Side-chain changes in a nanobody against a winged helix-turn-helix regulator

The target was a winged helix-turn-helix transcriptional regulator from the PVC group of bacteria, possibly one domain of a longer protein.

Target sequence: MANEATKNLTDLAEVFKALGHPTRLWIVRNLARQEMCVCDFVAGTGEEFSAVSQHLNVLKKARVVESEKRGKHVFYKLVYQCIPWLIDCMEVRNEVLQLSPQEQLAIAEQQRQKLIEYLKTLPLK

Starting nanobody (VHH): QVQLVESGGGLVQAGDSLTLSCAASGRTDDIPARGWFRQHPGKEREFVASITVENGITYYADSVKGRFTISRDDVKNMVYLQMNSLKPEDTAVYYCAALVDRSGSSDGDFDYYWGQGTQVTVSS

Computed backbone of the complex, before any changes:
């Protein structure tokens, strides 16, 4: 029998599964700055077109990114900006652990406030 | 058909600098990006650096960031790789690459075209 506490986490779990690859993390971080076409991802990763296309499909199915065809190129953008912020938070972990407890709390509060401000911008209906 | 010719490889000492050049000829339309890959002995080819044609955005492998710089000369159809602070680990065959957008494709398919490679050897 499904646990009621975990029932609502299925979609979120799919997001984390989609982020579980170095190339897909790279894609998401670069999309935080700008919309990008498939050629930009191929050029930036050095991977073959088919591999990049598969990674983008994984992210799109998990609704992490969305796409729009513009002429002969397909452009991608991030659905939610909070995901790059999670990546940044995880990357600084070793450096954060070297800080005093007071400094660690300050960083955690700063990250919490950034997330709160982002969530206020979402069209939640 | 695009043709790519690398030059500038050679034997250098650790800490030296070296500049690789890549001339493109033939059909050079629809090349959204150009770059450099390298192949260490017994290993697969790996990405080094790239530059997009339209926006001039550069990308670098982590192992070369801060030491290597990619640049271009659109008039001469040249791409360069400036390699500074060379290490023995940089020893490889370096390949110039062009990411070509296939004509007539509405889906944005791309193929890499490669040069013949130039050897860079860094001794300690």
């Amino acid at each position: 029998m499904a646990n009621e506490a975990t029932k609502n986490l299925t979609d979120l779990a799919e997001v984390f599964k989609a982020l579980g690859h170095p190339t897909r993390l790279w894609i998401v971080r670069n999309l935080a700055r700008q919309e990008m076409c498939v050629c930009d991802f191929v050029a930036g990763t050095g991977e073959e077109f088919s591999a990049v296309s598969q990674h983008l499909n994984v992210l799109k199915k998990a609704r992490v990114v969305e796409s729009e065809k513009r002429g002969k190129h397909v452009f991608y953008k991030l659905v939610y900006q909070c995901i790059p912020w999670l990546i940044d938070c995880m990357e600084v972990r070793n450096e954060v652990l070297q800080l005093s407890p007071q400094e660690q709390l300050a960083i955690a509060e700063q990250q919490r406030q950034k997330l709160i401000e982002y969530l206020k911008t979402l069209p939640l209906k | 058909q695009v043709q790519l010719v690398e030059s500038g490889g050679g034997l250098v000492q650790a800490g030296d600098s070296l500049t690789l050049s890549c001339a493109a000829s033939g059909r050079t339309d629809d090349i959204p990006a150009r770059g450099w890959f390298r192949q260490h002995p017994g290993k697969e080819r790996e990405f080094v650096a790239s530059i997009t044609v339209e926006n001039g955005i550069t990308y670098y492998a982590d192992s070369v960031k801060g030491r290597f710089t990619i640049s271009r000369d659109d008039v001469k159809n040249m791409v360069y790789l400036q390699m500074n602070s060379l290490k023995p680990e940089d020893t490889a065959v370096y390949y110039c690459a062009a990411l070509v957008d296939r004509s007539g494709s509405s889906d944005g398919d791309f193929d890499y075209y490669w040069g013949q490679g130039t050897q860079v050897t860094v001794s300690s």

The site centred on the target's helical stretch from Val38 to Phe49, with Trp26 on one side and Lys72 and His73 on the other. From the nanobody's CDR3, Leu99, Phe110 and Tyr112 covered the middle of it. Tyr59 in CDR2 reached the target's Trp26, and framework residues Phe37 and Phe47 lay against the target's Gly46. Numbering is sequential along each chain and follows no antibody scheme.

All structures and binding effects here were computed, not measured, and may be mistaken. Every change was made to the nanobody, starting from the running best.

Round 1. A33L+T52I+Y59F+Y112F, modelled against the target, gave a large loss in predicted affinity. Ala33 and Thr52 had only grazed the target's Ala43. Tyr59 had rested on target residues Trp26, Ala43 and Gly44, and Tyr112 had hydrogen-bonded to the backbone of the target's Val42. The variant found no reliable binding position, so the loss could not be traced to any one change.

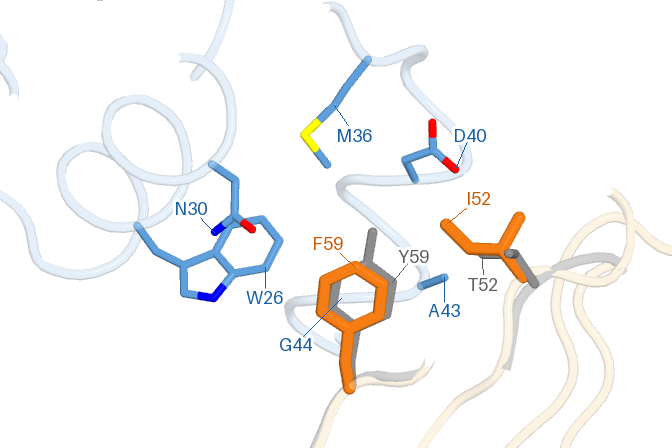
Y59F and T52I laid onto the earlier design's pose near target Trp26, Asp40 and Ala43, with old side chains gray, new ones orange and target residues blue. These views use one predicted model apiece and draw its polar contacts as dashes; the description keeps to bonds found in a majority of the models.

Round 2. Next came L99Y+S106P+G108A+F110Y, which was predicted to reduce binding sharply. Leu99 had sat against the target's Cys39 and Val42, and Phe110 against its Val38, Cys39, Phe49 and His73, while Ser106 and Gly108 made only glancing contact. Tyrosines may have been too bulky or polar for this largely hydrophobic patch, but no trustworthy complex emerged to check that.

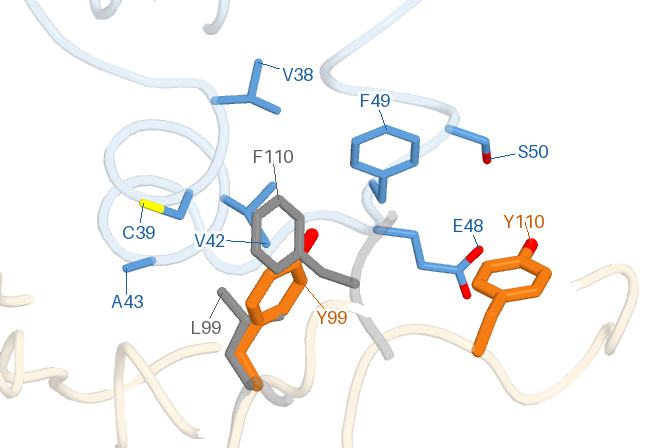
L99Y and F110Y laid onto the earlier design's pose, beside target Val38, Cys39, Val42 and Phe49.

Round 3. Between the running best and the F110L variant, neither was clearly the better predicted binder. Leucine stayed on the target's Cys39 and Phe49 but gave up Val38 and His73. The binder's Ser106 moved against His73, and its Asp101 lost a salt bridge to the target's Lys72. A smaller hydrophobic side chain apparently sufficed, though it offered no advantage, and Phe110 stayed.

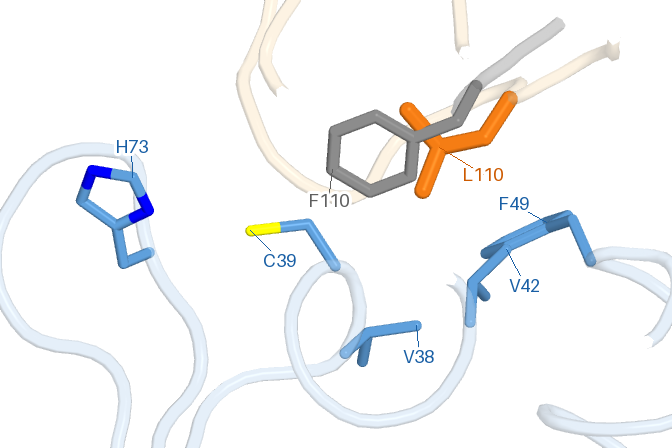
F110L with target Val38, Cys39, Phe49 and His73.

Round 4. Variant N55R showed a gain in predicted affinity. Asn55, in CDR2, had made no lasting contact. Arginine formed a salt bridge with the target's Asp40 and a hydrogen bond to its Gln34, probably because its long, positively charged side chain could span a gap that asparagine could not. The gain came despite the binder's Asp101 losing its salt bridge to the target's Lys72. N55R was carried forward.

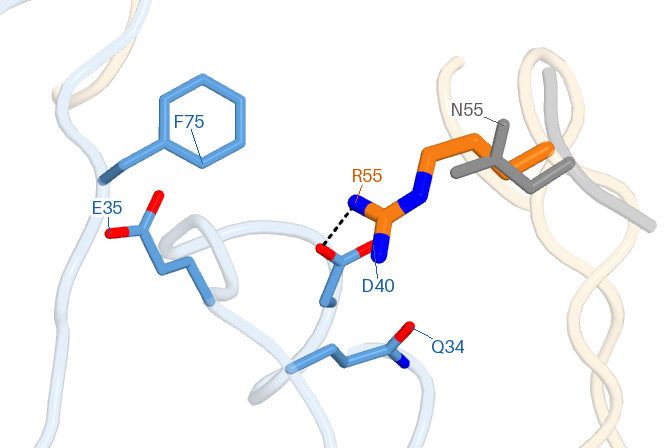
N55R with target Gln34, Glu35 and Asp40.

Round 5. For G108E, the prediction was greatly enhanced binding. Gly108, in CDR3, had merely brushed the target's Phe49. Glutamate lay against target residues Val38, Phe49, His73 and Val74 and hydrogen-bonded to the Val74 backbone. It seemed to fill vacant space with its carbon chain while its carboxylate anchored the loop to the target's strand.

Nearby, the binder's Asp101, Ser103 and Ser105 picked up the target's His73, Lys72 and Lys69, respectively. Its Asp30 lost a salt bridge to Lys72, and its Ser50 stopped resting on the target's Ala43. G108E joined the running best.

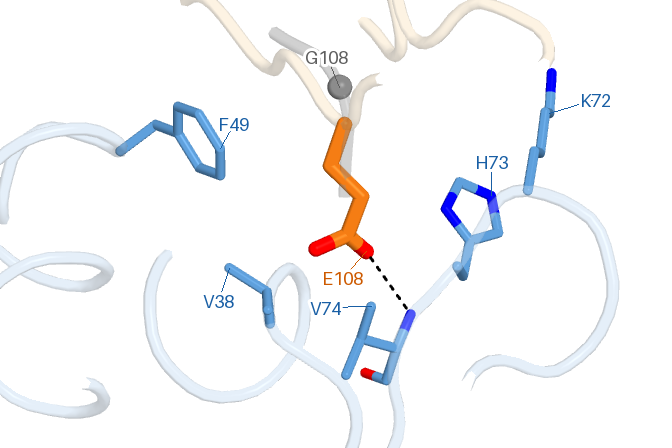
G108E with target Val38, Phe49, His73 and Val74.

Round 6. Set side by side, the P32A variant and the running best were expected to bind about equally. Pro32, in CDR1, had pressed on the target's Cys39, which alanine hardly reached. Elsewhere, the binder's Tyr112 gained a hydrogen bond to the backbone of the target's Glu47. The proline contact appeared dispensable, but the change was not kept.

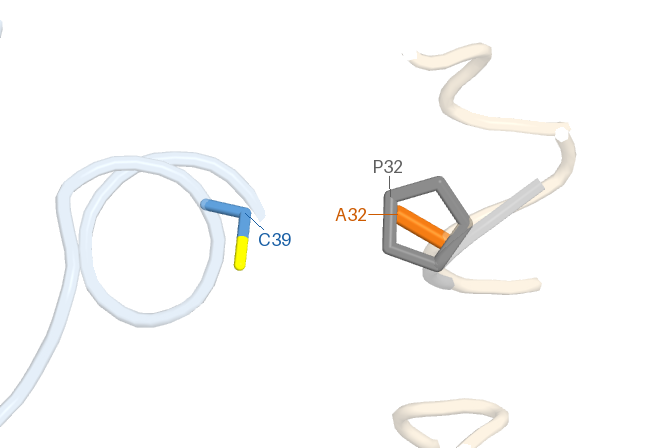
P32A beside target Cys39.

Round 7. Y112W left predicted affinity essentially unchanged. Tyrosine had lain on the target's Val42 and Gly46, with a hydrogen bond to the Val42 backbone. Tryptophan covered Ala43 as well and bonded to the Glu47 backbone instead. Both residues pair an aromatic face with a hydrogen-bond donor, which may explain the even trade. The running best stood.

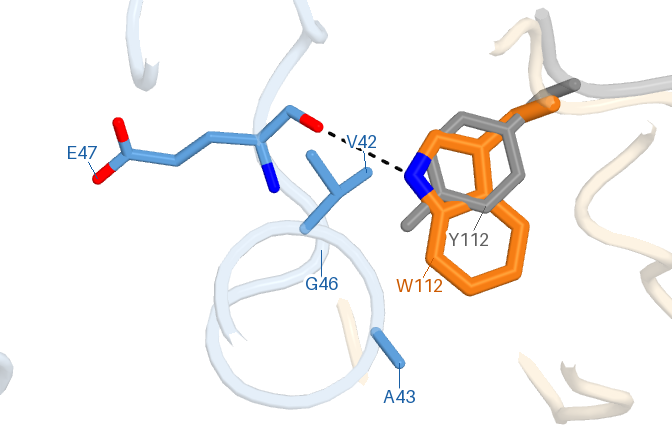
Y112W with target Val42, Ala43, Gly46 and Glu47.

Round 8. D30T+Y59I+G104L+S105T was computed to bind far more weakly. Asp30 had no stable contact by then, and Gly104 only skimmed the target's Lys72. Tyr59 had covered the target's Trp26 and Gly44, and the Ser105 backbone had bonded to its Lys69. Losing the aromatic ring or restricting the CDR3 loop could each have mattered, but the variant could not be placed with confidence and the cause stayed open.

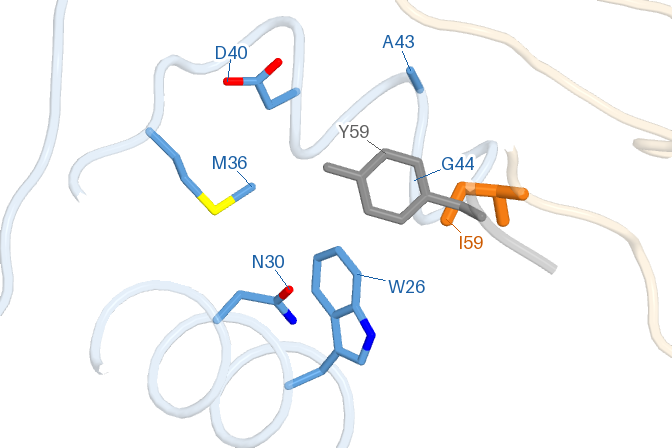
Y59I with target Trp26, Met36, Ala43 and Gly44.

Round 9. Of the F110Y variant and the running best, the running best was the better predicted binder. Tyrosine kept the target's Cys39 and Phe49 but lost Val38 and His73. Hydrogen bonds from the binder's Asp101 to His73 and from its Ser105 to the target's Lys69 also disappeared. Leucine had shed the same direct contacts without penalty in an earlier background, so the likelier problem was a hydroxyl that fitted poorly and shifted the loop.

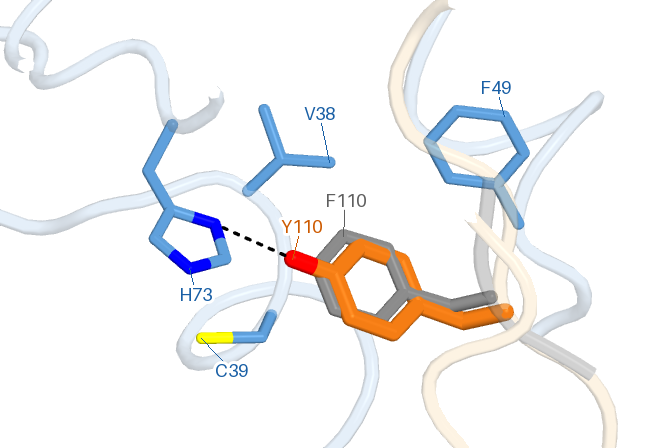
F110Y with target Val38, Cys39, Phe49 and His73.

Round 10. I57V+E108N+D109K+F110I brought a steep drop in predicted affinity. The shorter Asn108 lost glutamate's hold on the target's Val38, His73 and Val74, barely reaching Phe49, and Ile110 retained only Cys39 and Phe49. Val57 and Lys109 lost their predecessors' faint contacts with the target's Gln34 and Phe49, respectively. Given round 5, removing Glu108 probably contributed, although this variant did not isolate it.

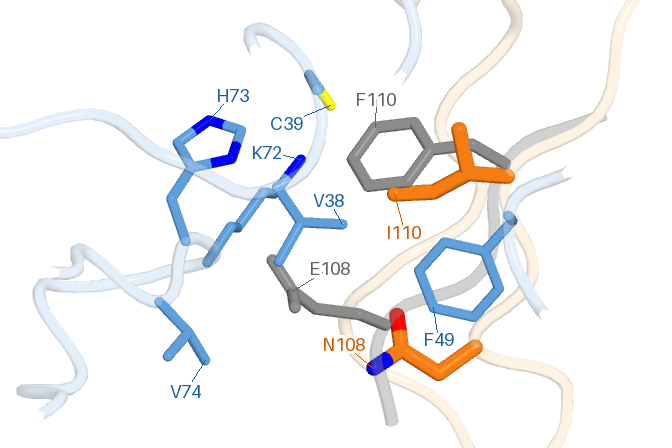
F110I and E108N with target Val38, Phe49, His73 and Val74.

Round 11. The prediction for D30A+D101Y+S105T+Y112E was much weaker binding. The changes replaced Asp101, which had hydrogen-bonded to the target's His73, and put a charge where Tyr112 had covered its Val42 and Gly46. Glutamate would plausibly be unwelcome on that nonpolar surface, close to the target's acidic Glu47. With no dependable bound structure, these effects could not be separated from those at binder positions 30 and 105.

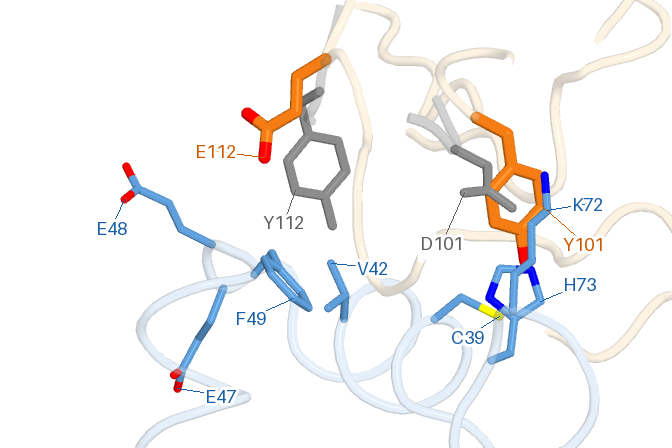
Y112E and D101Y laid onto the earlier design's pose, near target Val42, Glu47, Lys72 and His73.

Round 12. Compared with T52N, the running best was expected to bind more tightly. Thr52 had just grazed the target's Asp40, whereas asparagine hydrogen-bonded to it, as did the binder's Tyr59. The binder's Asp30 and Ser50 also recovered their earlier contacts. However, Asp101, Ser103 and Ser105 in CDR3 lost the contacts with the target's His73, Lys72 and Lys69 that had arrived with Glu108. The new bonds seemed to come at the expense of the far side of the interface.

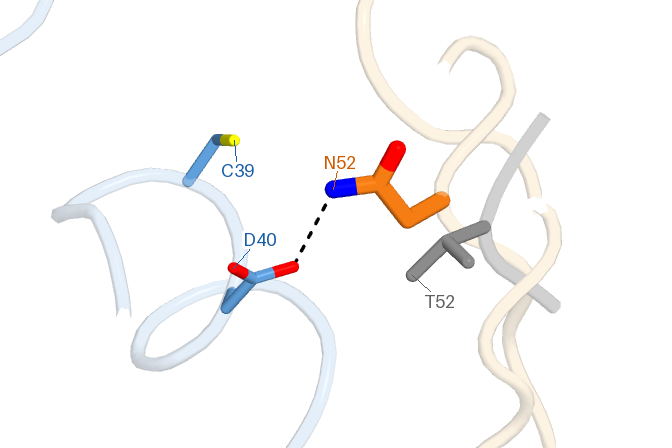
T52N with target Cys39 and Asp40.

Round 13. P32A+T58I+Y59F+Y112W, modelled against the target, gave a gain in affinity. Phe59 kept the target's Trp26 and Gly44 and added Met36 and Ala43, a nonpolar setting that may suit a ring without a hydroxyl. Ala32 and Trp112 sat as they had when tried singly, and position 58 made no stable contact before or after. The binder's Arg55 gained a hydrogen bond to the backbone of the target's Glu35, while its Ser103 slipped off Lys72 on the target.

P32A and Y112W had each been neutral alone, which made Y59F a plausible contributor, but T58I or a joint effect could not be excluded. All four changes were carried forward.

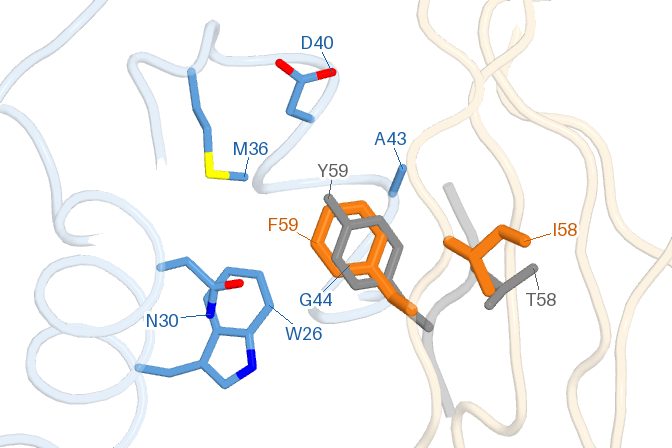
Y59F and T58I with target Trp26, Met36, Ala43 and Gly44.

Round 14. T52I+R55Q+D101S+S103D was predicted to cut binding heavily. Gln55 kept none of arginine's links to the target's Gln34, Glu35 and Asp40. Ser101 lost aspartate's salt bridge to the target's Lys72 and hydrogen bond to His73, and Asp103 made no lasting contact. Ile52 settled against the target's Ala43, but the binder's Phe59 left it. Losing charge pairs at both ends of the site was a likely explanation, with the share of each unknown.

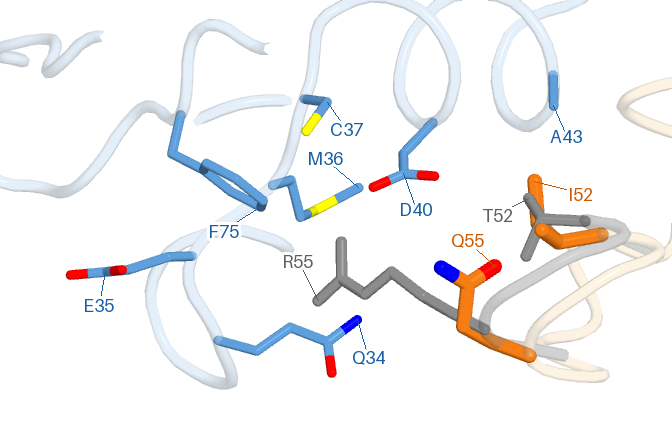
R55Q and T52I with target Gln34, Glu35, Asp40 and Ala43.

Round 15. Between S50T+R55Q+F59A+F110L and the running best, the running best was by far the stronger predicted binder. Gln55 hydrogen-bonded to the target's Gln34 and Asp40 this time, but being neutral could form no salt bridge. Ala59 touched only the target's Gly44, leaving Trp26, Met36 and Ala43. Thr50 preserved the bond to the Ala43 backbone, and Leu110 traded the target's His73 for Val38. The binder's Glu108 also let go of the target's Val74, so several weakened anchors may have added up.

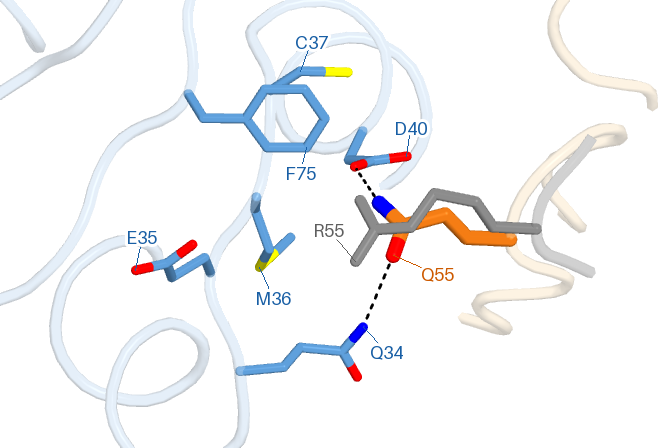
R55Q with target Gln34, Glu35 and Asp40.

Round 16. Variant S50N+R55K+G104Y+F110S showed a large loss in computed affinity. Lys55 kept the salt bridge to the target's Asp40 but not the hydrogen bonds to Gln34 and Glu35. Small, polar Ser110 held only the target's Phe49, and the binder's Asp101 lost its bonds to Lys72 and His73 on the target. Asn50 still bonded to the target's Ala43 backbone, and Tyr104 gained contact with Lys72, evidently without making up the difference. No single change could be blamed.

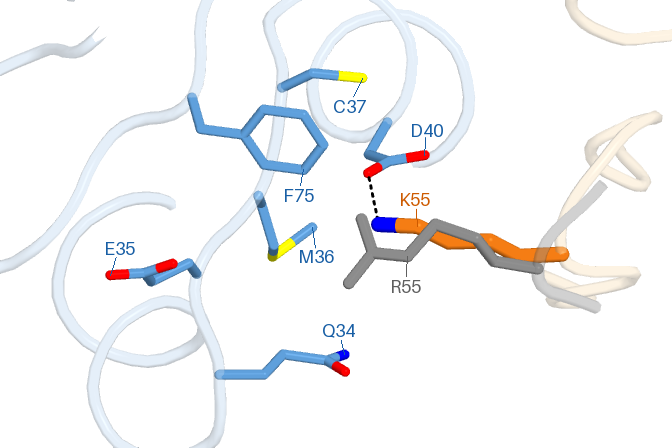
R55K with target Gln34, Glu35 and Asp40.

The best design overall came from round 13 and carried P32A+N55R+T58I+Y59F+G108E+Y112W. It was predicted to bind far better than the starting nanobody, with a confidently modelled interface.

Final sequence: QVQLVESGGGLVQAGDSLTLSCAASGRTDDIAARGWFRQHPGKEREFVASITVERGIIFYADSVKGRFTISRDDVKNMVYLQMNSLKPEDTAVYYCAALVDRSGSSDEDFDWYWGQGTQVTVSS

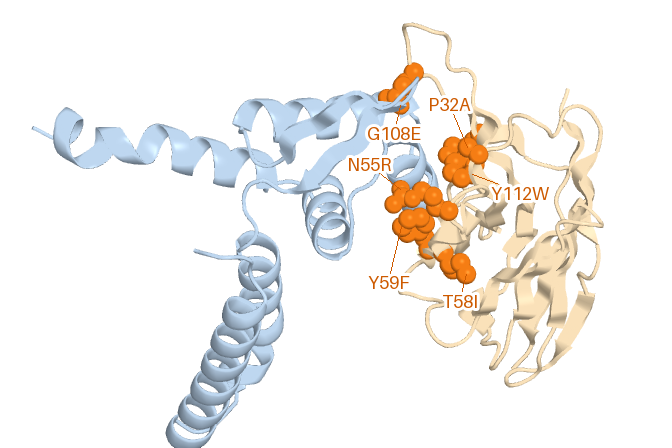
The whole final complex, with the target pale blue, the binder pale orange and side chains that differ from the start as orange spheres.

For this target, the predictions favored a hydrophobic centre held by polar anchors at both ends. The best-supported choices were glutamate at binder position 108, reaching the target's His73 and Val74 backbone, and arginine at 55, pairing with its Asp40 and bonding to Gln34 and Glu35. Binder Asp101 complemented the target's Lys72 and His73, though it was never changed alone.

In the centre, the models favored phenylalanine or leucine at binder position 110 against the target's Cys39 and Phe49, and tyrosine or tryptophan at 112 over its Val42. An aromatic ring at 59, phenylalanine in the best design, covered the target's Trp26. The binder's Leu99, Phe37 and Phe47 completed the packing, and its Ser50 bonded to the target's Ala43 backbone.

The clearest changes to avoid were tyrosine at binder position 110 and asparagine at 52, each predicted to weaken binding on its own. Shortening Glu108, replacing Arg55 or removing the ring at 59 or 112 also accompanied large predicted losses, but only in combination with other changes.